Engineer: Which surface does this nanobody cover on its target, the ribosome maturation factor RimM from Ferrovibrio?
Target sequence: MSGTLLLGVVIGAQGVRGEVKVKTFTADPESLGDYGPLQDAGATKTYPLKVLRLSKGDVVIARIKGVEDRNAAEAMKGTELYIQRSALPQAGDGEFYFADLVGLTAVMSGRVLGRVTAVHNYGAGDMLEVKTDSGRSAMVPFTDDAVPEVDLAAGRVTVEPAFWLGDPGTEEDRKAEAAERAAEQAGE
Starting nanobody: QVQLQESGGGLVQAGGSLRLSCAASEHLSSNTLMGWFRQAPGKEREFVAAILWGNDITYYADSVKGRFTISRDNAKRTQYLQMSSLKPEDTAVYYCAAIPLGSGGGRGEDSAYWGQGTQVTVSS

The predicted pose of the binder on its target:
């Protein structure tokens, strides 16, 4: 394993005052700034970062020291934000950083099915998103039964066939369904 | 221990509809994925539909999209599978499952809970 871990990527500017949108790979997106100064891959530059608020899903709005206007924020697009693993709490046995799960090859019964592209937690528990070669995605509950083996050294996860779930709906559909269901439960 | 009881299976003609129910004996946490799986004779068990208990995000197998709808009633601890436009290839034993999910990067360690199954038979 490398000595650094990718925690986020700047995906664009927000507003005109230098705020940036950051796609995060932390289990809690708002914790992105809690681990210490983020850095580039080679640790030659640091990015002191403060999360201002959650935007959507795994995207936060943040301020990076020295990035004070929209032009500077736009110039940050594509910047990868790393941390030294030594700055992170050690993951316990059987626990994984989400950033380590993204990119693993998903294997079922010895056959490569695709690659883990995301880990989602929609407020109900962790689900792996696996994208197949056809471009279709499937969801896998992150449980011992559904994912009996995670092998970071080999770059693989093993998926049990019965737990290979179909596509989620679009992000907009998922958000609308969740809001509607929460409102219905609150009205009970 | 959670016990799951399916009901609503039976014999139906092609093009018909059935509604399956699955009642849980105990309160389900919001971290539970509830679902339906099916097994036809001589085949492996396959996924049909699932719903995240806490936020109602739904998932469907391609073979049932547009024909089946999963839903839940939290107060009754019950999930439902509305099956429409049934085909002979939908014939199977349908199993309800409750799958406790993990969080914080850990895999859920609790085994999935399975019902005893309910037979659905679709005749031509």
């Amino acid at each position: 394993m490398s000595g650094t871990l990718l925690l986020g990527v700047v995906i664009g500017a927000q507003g005109v005052r230098g705020e940036v949108k950051v796609k995060t790979f932390t289990a809690d997106p708002e914790s992105l700034g809690d681990y210490g100064p983020l850095q580039d891959a080679g640790a030659t530059k640091t990015y002191p970062l403060k999360v201002l608020r959650l935007s959507k899903g795994d995207v936060v709005i943040a301020r990076i020291k020295g990035v004070e206007d929209r032009n500077a924020a736009e110039a940050m697009k594509g910047t990868e934000l790393y941390i030294q693993r030594s700055a992170l709490p050690q993951a316990g046995d059987g626990e994984f950083y989400f950033a380590d799960l993204v990119g693993l090859t998903a294997v079922m019964s010895g056959r490569v099915l695709g690659r883990v592209t995301a880990v989602h937690n929609y407020g109900a528990g962790d689900m792996l998103e696996v994208k197949t070669d056809s471009g279709r995605s499937a969801m896998v509950p992150f449980t011992d039964d559904a994912v009996p083996e995670v092998d970071l050294a080999a770059g693989r996860v093993t998926v049990e066939p019965a737990f290979w779930l179909g596509d989620p709906g679009t992000e907009e559909d998922r958000k609308a369904e969740a809001a509607e269901r929460a409102a219905e439960q609150a009205g009970e | 221990q959670v016990q799951l009881q399916e009901s609503g299976g039976g014999l139906v003609q092609a093009g018909g509809s059935l509604r399956l129910s699955c009642a849980a004996s105990e309160h389900l946490s919001s971290n539970t994925l509830m679902g339906w799986f099916r097994q036809a004779p001589g085949k492996e068990r396959e996924f049909v539909a699932a719903i995240l208990w806490g936020n109602d995000i739904t998932y469907y197998a391609d073979s049932v999209k547009g024909r089946f709808t999963i839903s839940r009633d939290n107060a009754k601890r019950t999930q439902y599978l509305q099956m429409s436009s049934l085909k002979p290839e939908d014939t199977a034993v349908y199993y309800c499952a409750a799958i406790p999910l993990g969080s914080g990067g850990g895999r859920g360690e609790d085994s999935a809970y399975w019902g005893q199954g309910t037979q659905v038979t679709v005749s031509s």

Analyst: Mostly loops, with some strand. With each chain numbered sequentially, not by an antibody scheme, the binder's CDR2 lies by target Y122 and A124, while CDR3 reaches D126 and the stretch from P141 to V150. Framework residues meet target A162 and L165. All structures and outcomes here come from computation, not experiment.

Engineer: Is N to D at binder position 55 favourable or unfavourable for binding?

Analyst: Neither; the prediction looks neutral. In CDR2, N55 hydrogen-bonds to the backbone of target Y122, whereas aspartate, lacking the amide donor, just rests against that residue. Binder G104 and G105 also lose hydrogen bonds to target D126. The starting design stays.

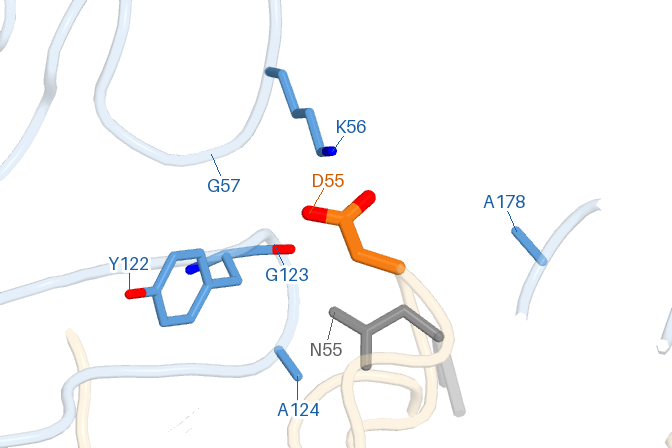
N to D at position 55 near target Y122, G123 and A124, with the old side chain gray, the new one orange and target residues blue. Throughout, dashed lines are the polar contacts of just the one model drawn; the discussion ignores those that don't recur across predictions.

Engineer: Is complex formation favoured or disfavoured by P to R at position 100?

Analyst: Neither, as modelled. Both residues only graze target T143 from CDR3, so the new charge finds no partner. Binder S111 gains contact with target T143 and a hydrogen bond to D145, without a net benefit. The mutation is dropped.

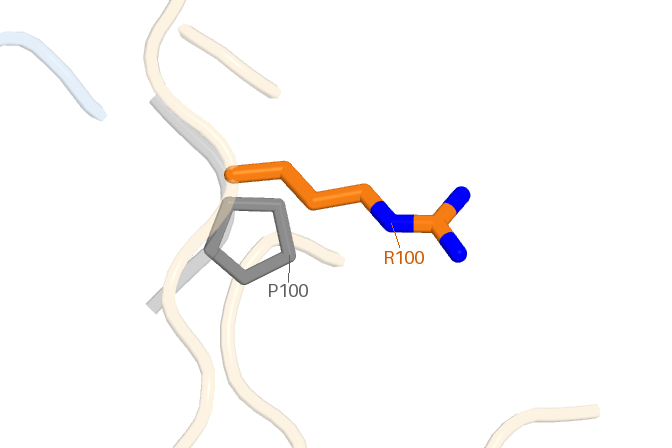
P to R at position 100, with no target residue close enough to draw.

Engineer: Would the nanobody bind better or worse after R to E at position 107?

Analyst: Far worse, the prediction says. This CDR3 arginine lies against target F142, T143, D144, V147 and V150, forms a salt bridge with D144, and hydrogen-bonds to the backbone of V147 and P148. The glutamate variant has no reliable pose, probably because it cannot donate those bonds and brings negative charge toward D144. Arginine stays.

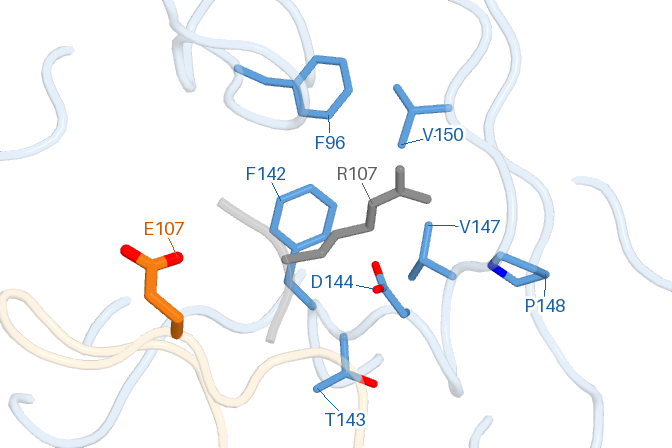
R to E at position 107, laid onto the earlier pose, with target F142, D144, V147 and V150.

Engineer: What is L to M at position 52 likely to do to binding?

Analyst: Likely nothing. In CDR2, leucine touches target Y122 and A124, while methionine touches A124 and M127. That looks like an even trade of hydrophobic contacts, and leucine remains.

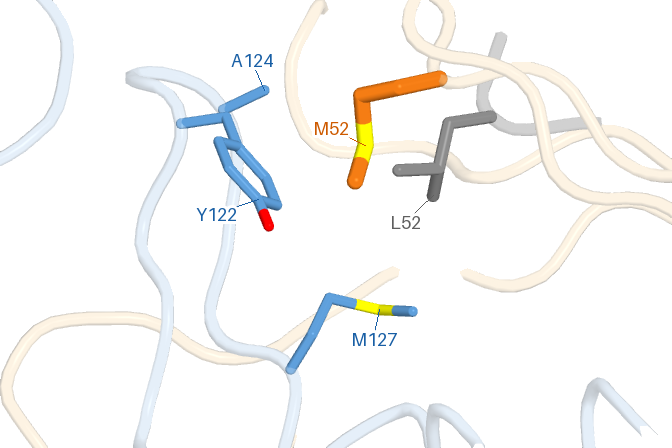
L to M at position 52, with target Y122, A124 and M127.

Engineer: Are G to P at position 102 and D to Y at position 110, together, bad news for binding?

Analyst: Yes, the pair is predicted to bind worse. Within CDR3, G102 shares a backbone hydrogen bond with target D126, and D110 only brushes target D145. Proline restricts the backbone and tyrosine replaces charge with bulk, but the variant yields no dependable pose, and neither mutation can be blamed alone. Both are set aside.

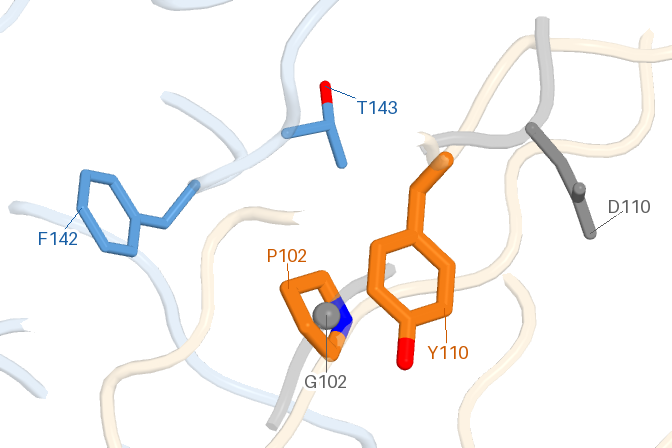
G to P at position 102 and D to Y at position 110, with target F142 and T143.

Engineer: Is T to R at position 58 a neutral change?

Analyst: Yes, computed binding is about the same. This CDR2 threonine skims target D167, P168 and E177. Despite the nearby acids, arginine makes no salt bridge and only skims P168. Binder F37 picks up target F163, but the starting design remains the best so far.

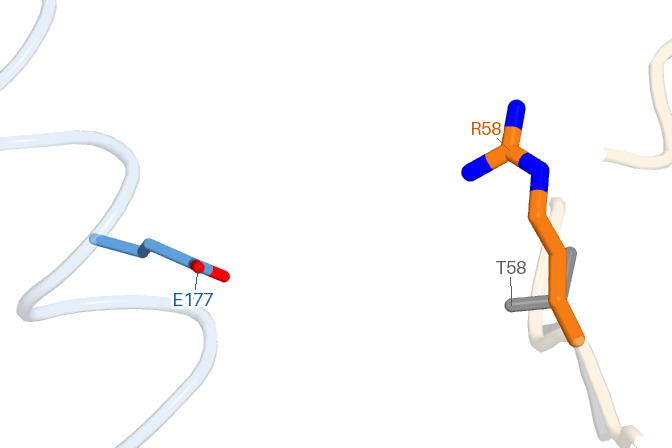
T to R at position 58, with target E177.

Engineer: Is G to K at position 106 favourable or unfavourable?

Analyst: Favourable, in the prediction. The CDR3 glycine has only glancing contact with target G94, E95, D126 and F142, whereas lysine settles against E95. A long, positive side chain plausibly suits this acidic loop, though no salt bridge appears. This becomes the best design so far.

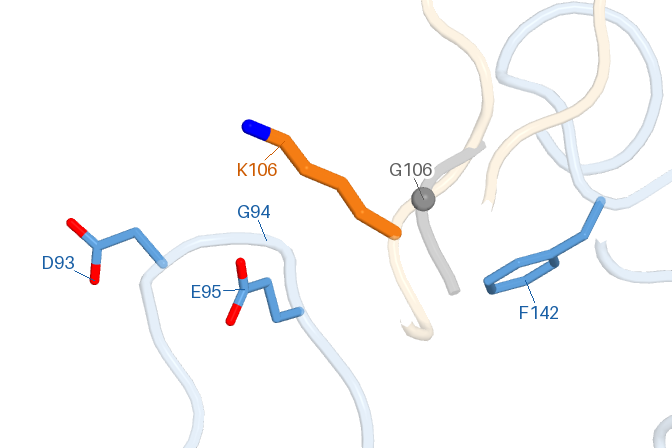
G to K at position 106, with target D93, G94, E95 and F142.

Engineer: With K106 in place, does G to T at position 108 favour or disfavour the complex?

Analyst: Neither; modelled formation is essentially unaffected. G108, in CDR3, makes backbone hydrogen bonds with target F142 and D144. Threonine keeps the bond to D144, loses the one to F142 and leans on T143, which may compensate. Glycine is retained.

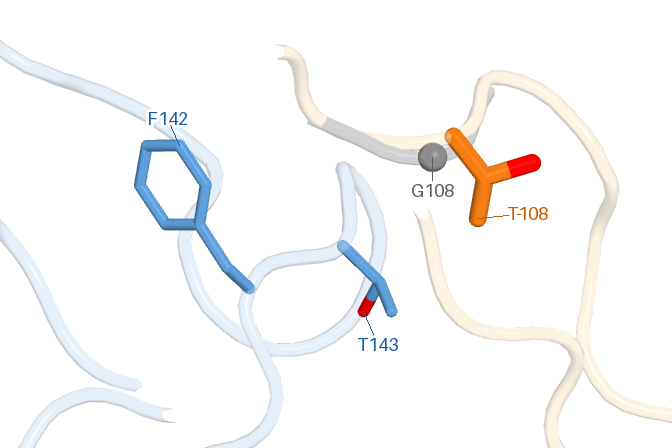
G to T at position 108, with target F142 and T143.

Engineer: Would binding be better or worse with Y to F at position 59 plus G to V at position 105?

Analyst: It is predicted to be far worse. Y59, in CDR2, sits against the hydrophobic target residues M127, M139, L165 and P168. The backbone of G105, in CDR3, hydrogen-bonds with target F96 and D126. No trustworthy pose emerges for the variant. Phenylalanine keeps the ring, so valine crowding the loop is a reasonable suspicion, but the lost hydroxyl could also matter. Neither is kept.

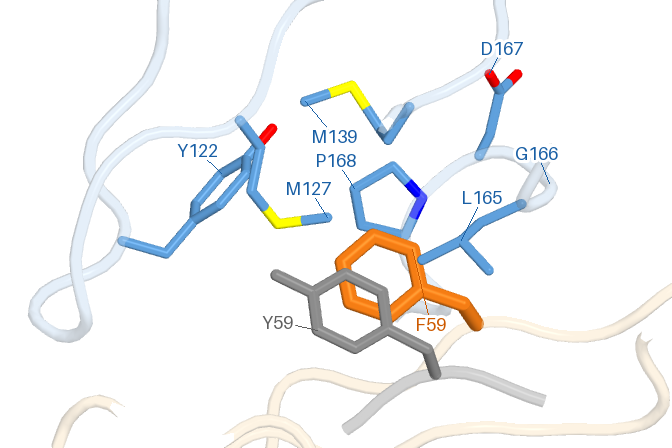
Y to F at position 59, with target M127, M139, L165 and P168.

Engineer: What is G to Y at position 108 likely to do?

Analyst: Likely diminish binding, and greatly. In place of glycine's backbone pairing with target F142 and D144, there is no credible pose. Since threonine is tolerated, I infer that there is room for a small side chain but not a large ring. Glycine stays.

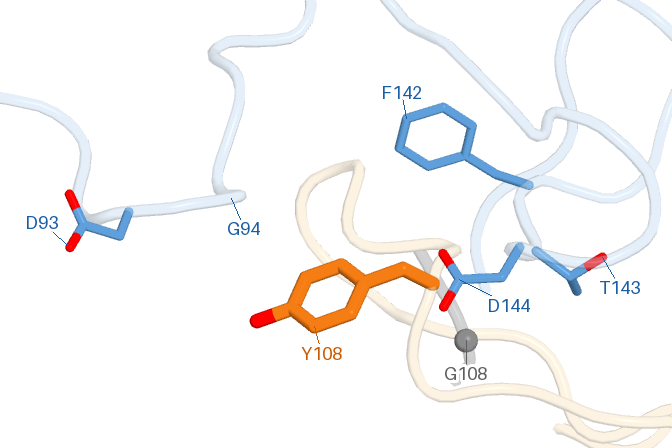
G to Y at position 108, laid onto the earlier pose, with target F142, T143 and D144.

Engineer: Is the pair of L to G at position 52 and A to I at position 112 bad news?

Analyst: No, it is good news for predicted binding. Glycine gives up leucine's contacts with target Y122 and A124 and makes no lasting ones of its own. At the end of CDR3, alanine's backbone hydrogen bond to target D145 gives way to isoleucine packing against D145 and F163. Covering that aromatic ring may help, as might freeing space in CDR2, but the effects cannot be separated. Both join K106 in the best design so far.

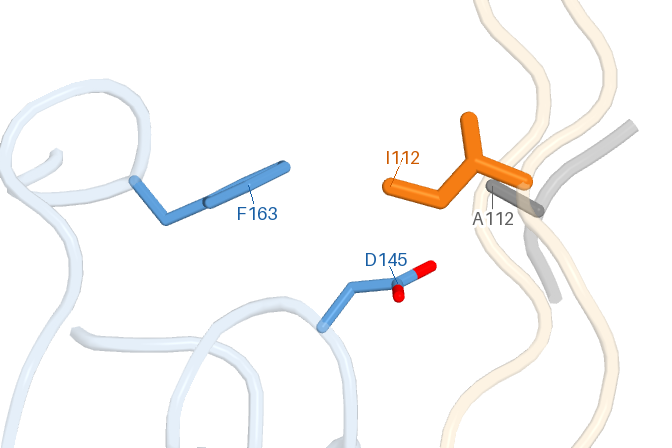
A to I at position 112, with target D145 and F163.

Engineer: Is L to T at position 101 neutral?

Analyst: No, it is predicted to be detrimental. This CDR3 leucine nestles against target G125, M127 and P141. Threonine keeps G125, touches T143 and hydrogen-bonds to the backbone of A124, but loses M127 and P141. Binder N31 and L33 gain contact with target G125 and P141 respectively, apparently too little to replace leucine's hydrophobic fit. Leucine stays.

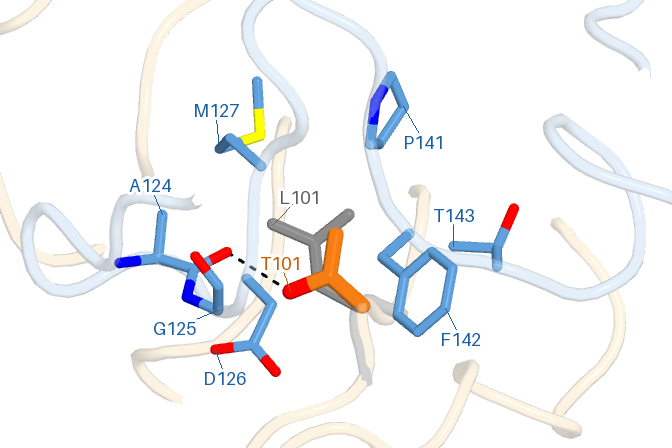
L to T at position 101, with target A124, G125, M127, P141 and T143.

Engineer: On the best design so far, is N to D at position 55 favourable or unfavourable?

Analyst: Favourable this time, by prediction. Asparagine's hydrogen bond to the backbone of target Y122 is replaced by aspartate contacts with Y122 and G123 and a hydrogen bond to the backbone of A124. Binder L33 also gains target P141, and binder L101 gains target A124. The same mutation is neutral on the starting design, so context matters; perhaps G52 lets the carboxylate approach a backbone NH. D55 is carried forward.

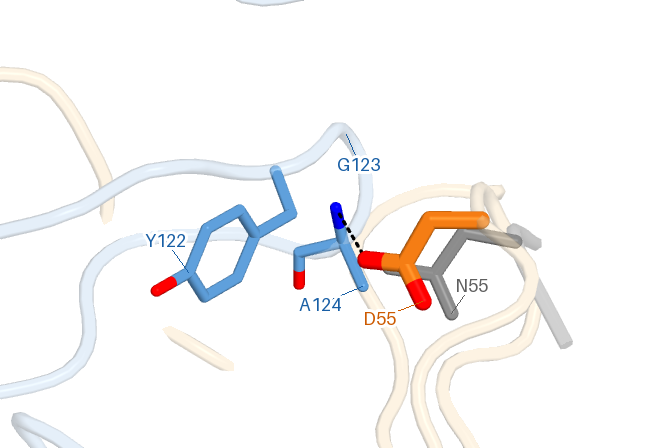
N to D at position 55, with target Y122, G123 and A124.

Engineer: Is the complex favoured or disfavoured by I to R at position 112?

Analyst: Strongly disfavoured in the model. Isoleucine contacts target D145 and F163; arginine keeps F163 and forms a salt bridge with D145. However, the pose shifts and binder R107 loses target V150. Even with an unfavourable approach of binder E109 to target D144 gone, accommodating the long side chain seems to cost more than the bridge returns. Isoleucine stays.

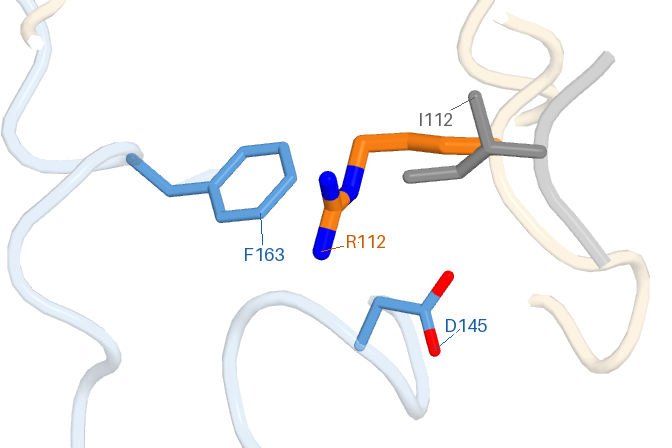
I to R at position 112, with target D145 and F163.

Engineer: Would binding be better or worse after G to P at position 102 alone?

Analyst: Better, according to the prediction. Proline preserves glycine's backbone hydrogen bond with target D126. Elsewhere, binder T32 gains a backbone hydrogen bond with target A124, L101 reaches target F142, and S103 hydrogen-bonds to target N121. Proline may steady CDR3 in a shape that fits. That casts suspicion on Y110 in the earlier pair, although the surrounding sequence also differs. P102 is kept.

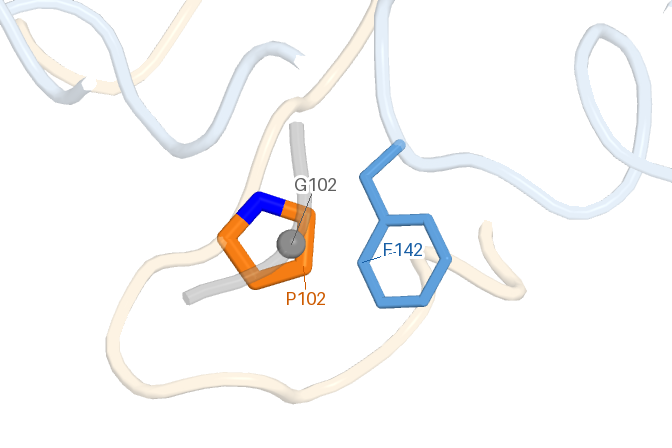
G to P at position 102, with target F142.

Engineer: Which design is best overall?

Analyst: This last variant, with G52, D55, P102, K106 and I112. It is predicted to bind far better than the start, with moderate confidence in the modelled interface.
Final nanobody: QVQLQESGGGLVQAGGSLRLSCAASEHLSSNTLMGWFRQAPGKEREFVAAIGWGDDITYYADSVKGRFTISRDNAKRTQYLQMSSLKPEDTAVYYCAAIPLPSGGKRGEDSIYWGQGTQVTVSS

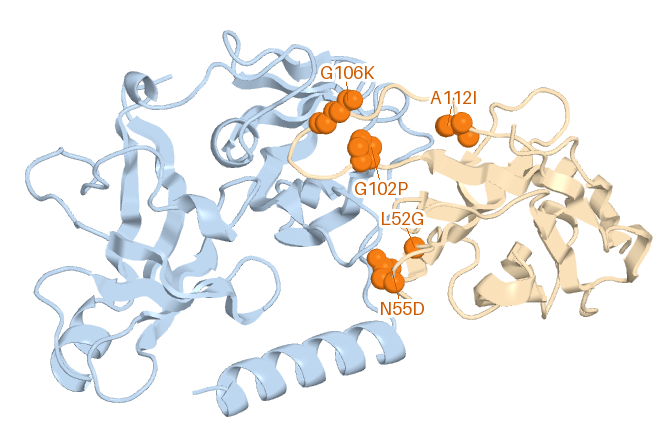
The final complex, with the target pale blue, the binder pale orange and the side chains that differ from the start as orange spheres.

Engineer: So what does this target want from a binder?

Analyst: The predictions favour a CDR3 that combines backbone hydrogen bonds with a few well-placed side chains: arginine at 107 for target D144 and the nearby backbone, leucine at 101 for target M127 and P141, and lysine at 106 beside target E95. Once the other mutations are present, they favour aspartate at 55 and proline at 102. Isoleucine at 112, against target F163, is supported only together with glycine at 52. Binder Y59 and G105 are safest kept, since changing them together is predicted to be very costly.

The models argue against an acid at 107, a small polar residue at 101, a large ring at 108, and arginine at 112, where even a new salt bridge does not make up for a displaced pose.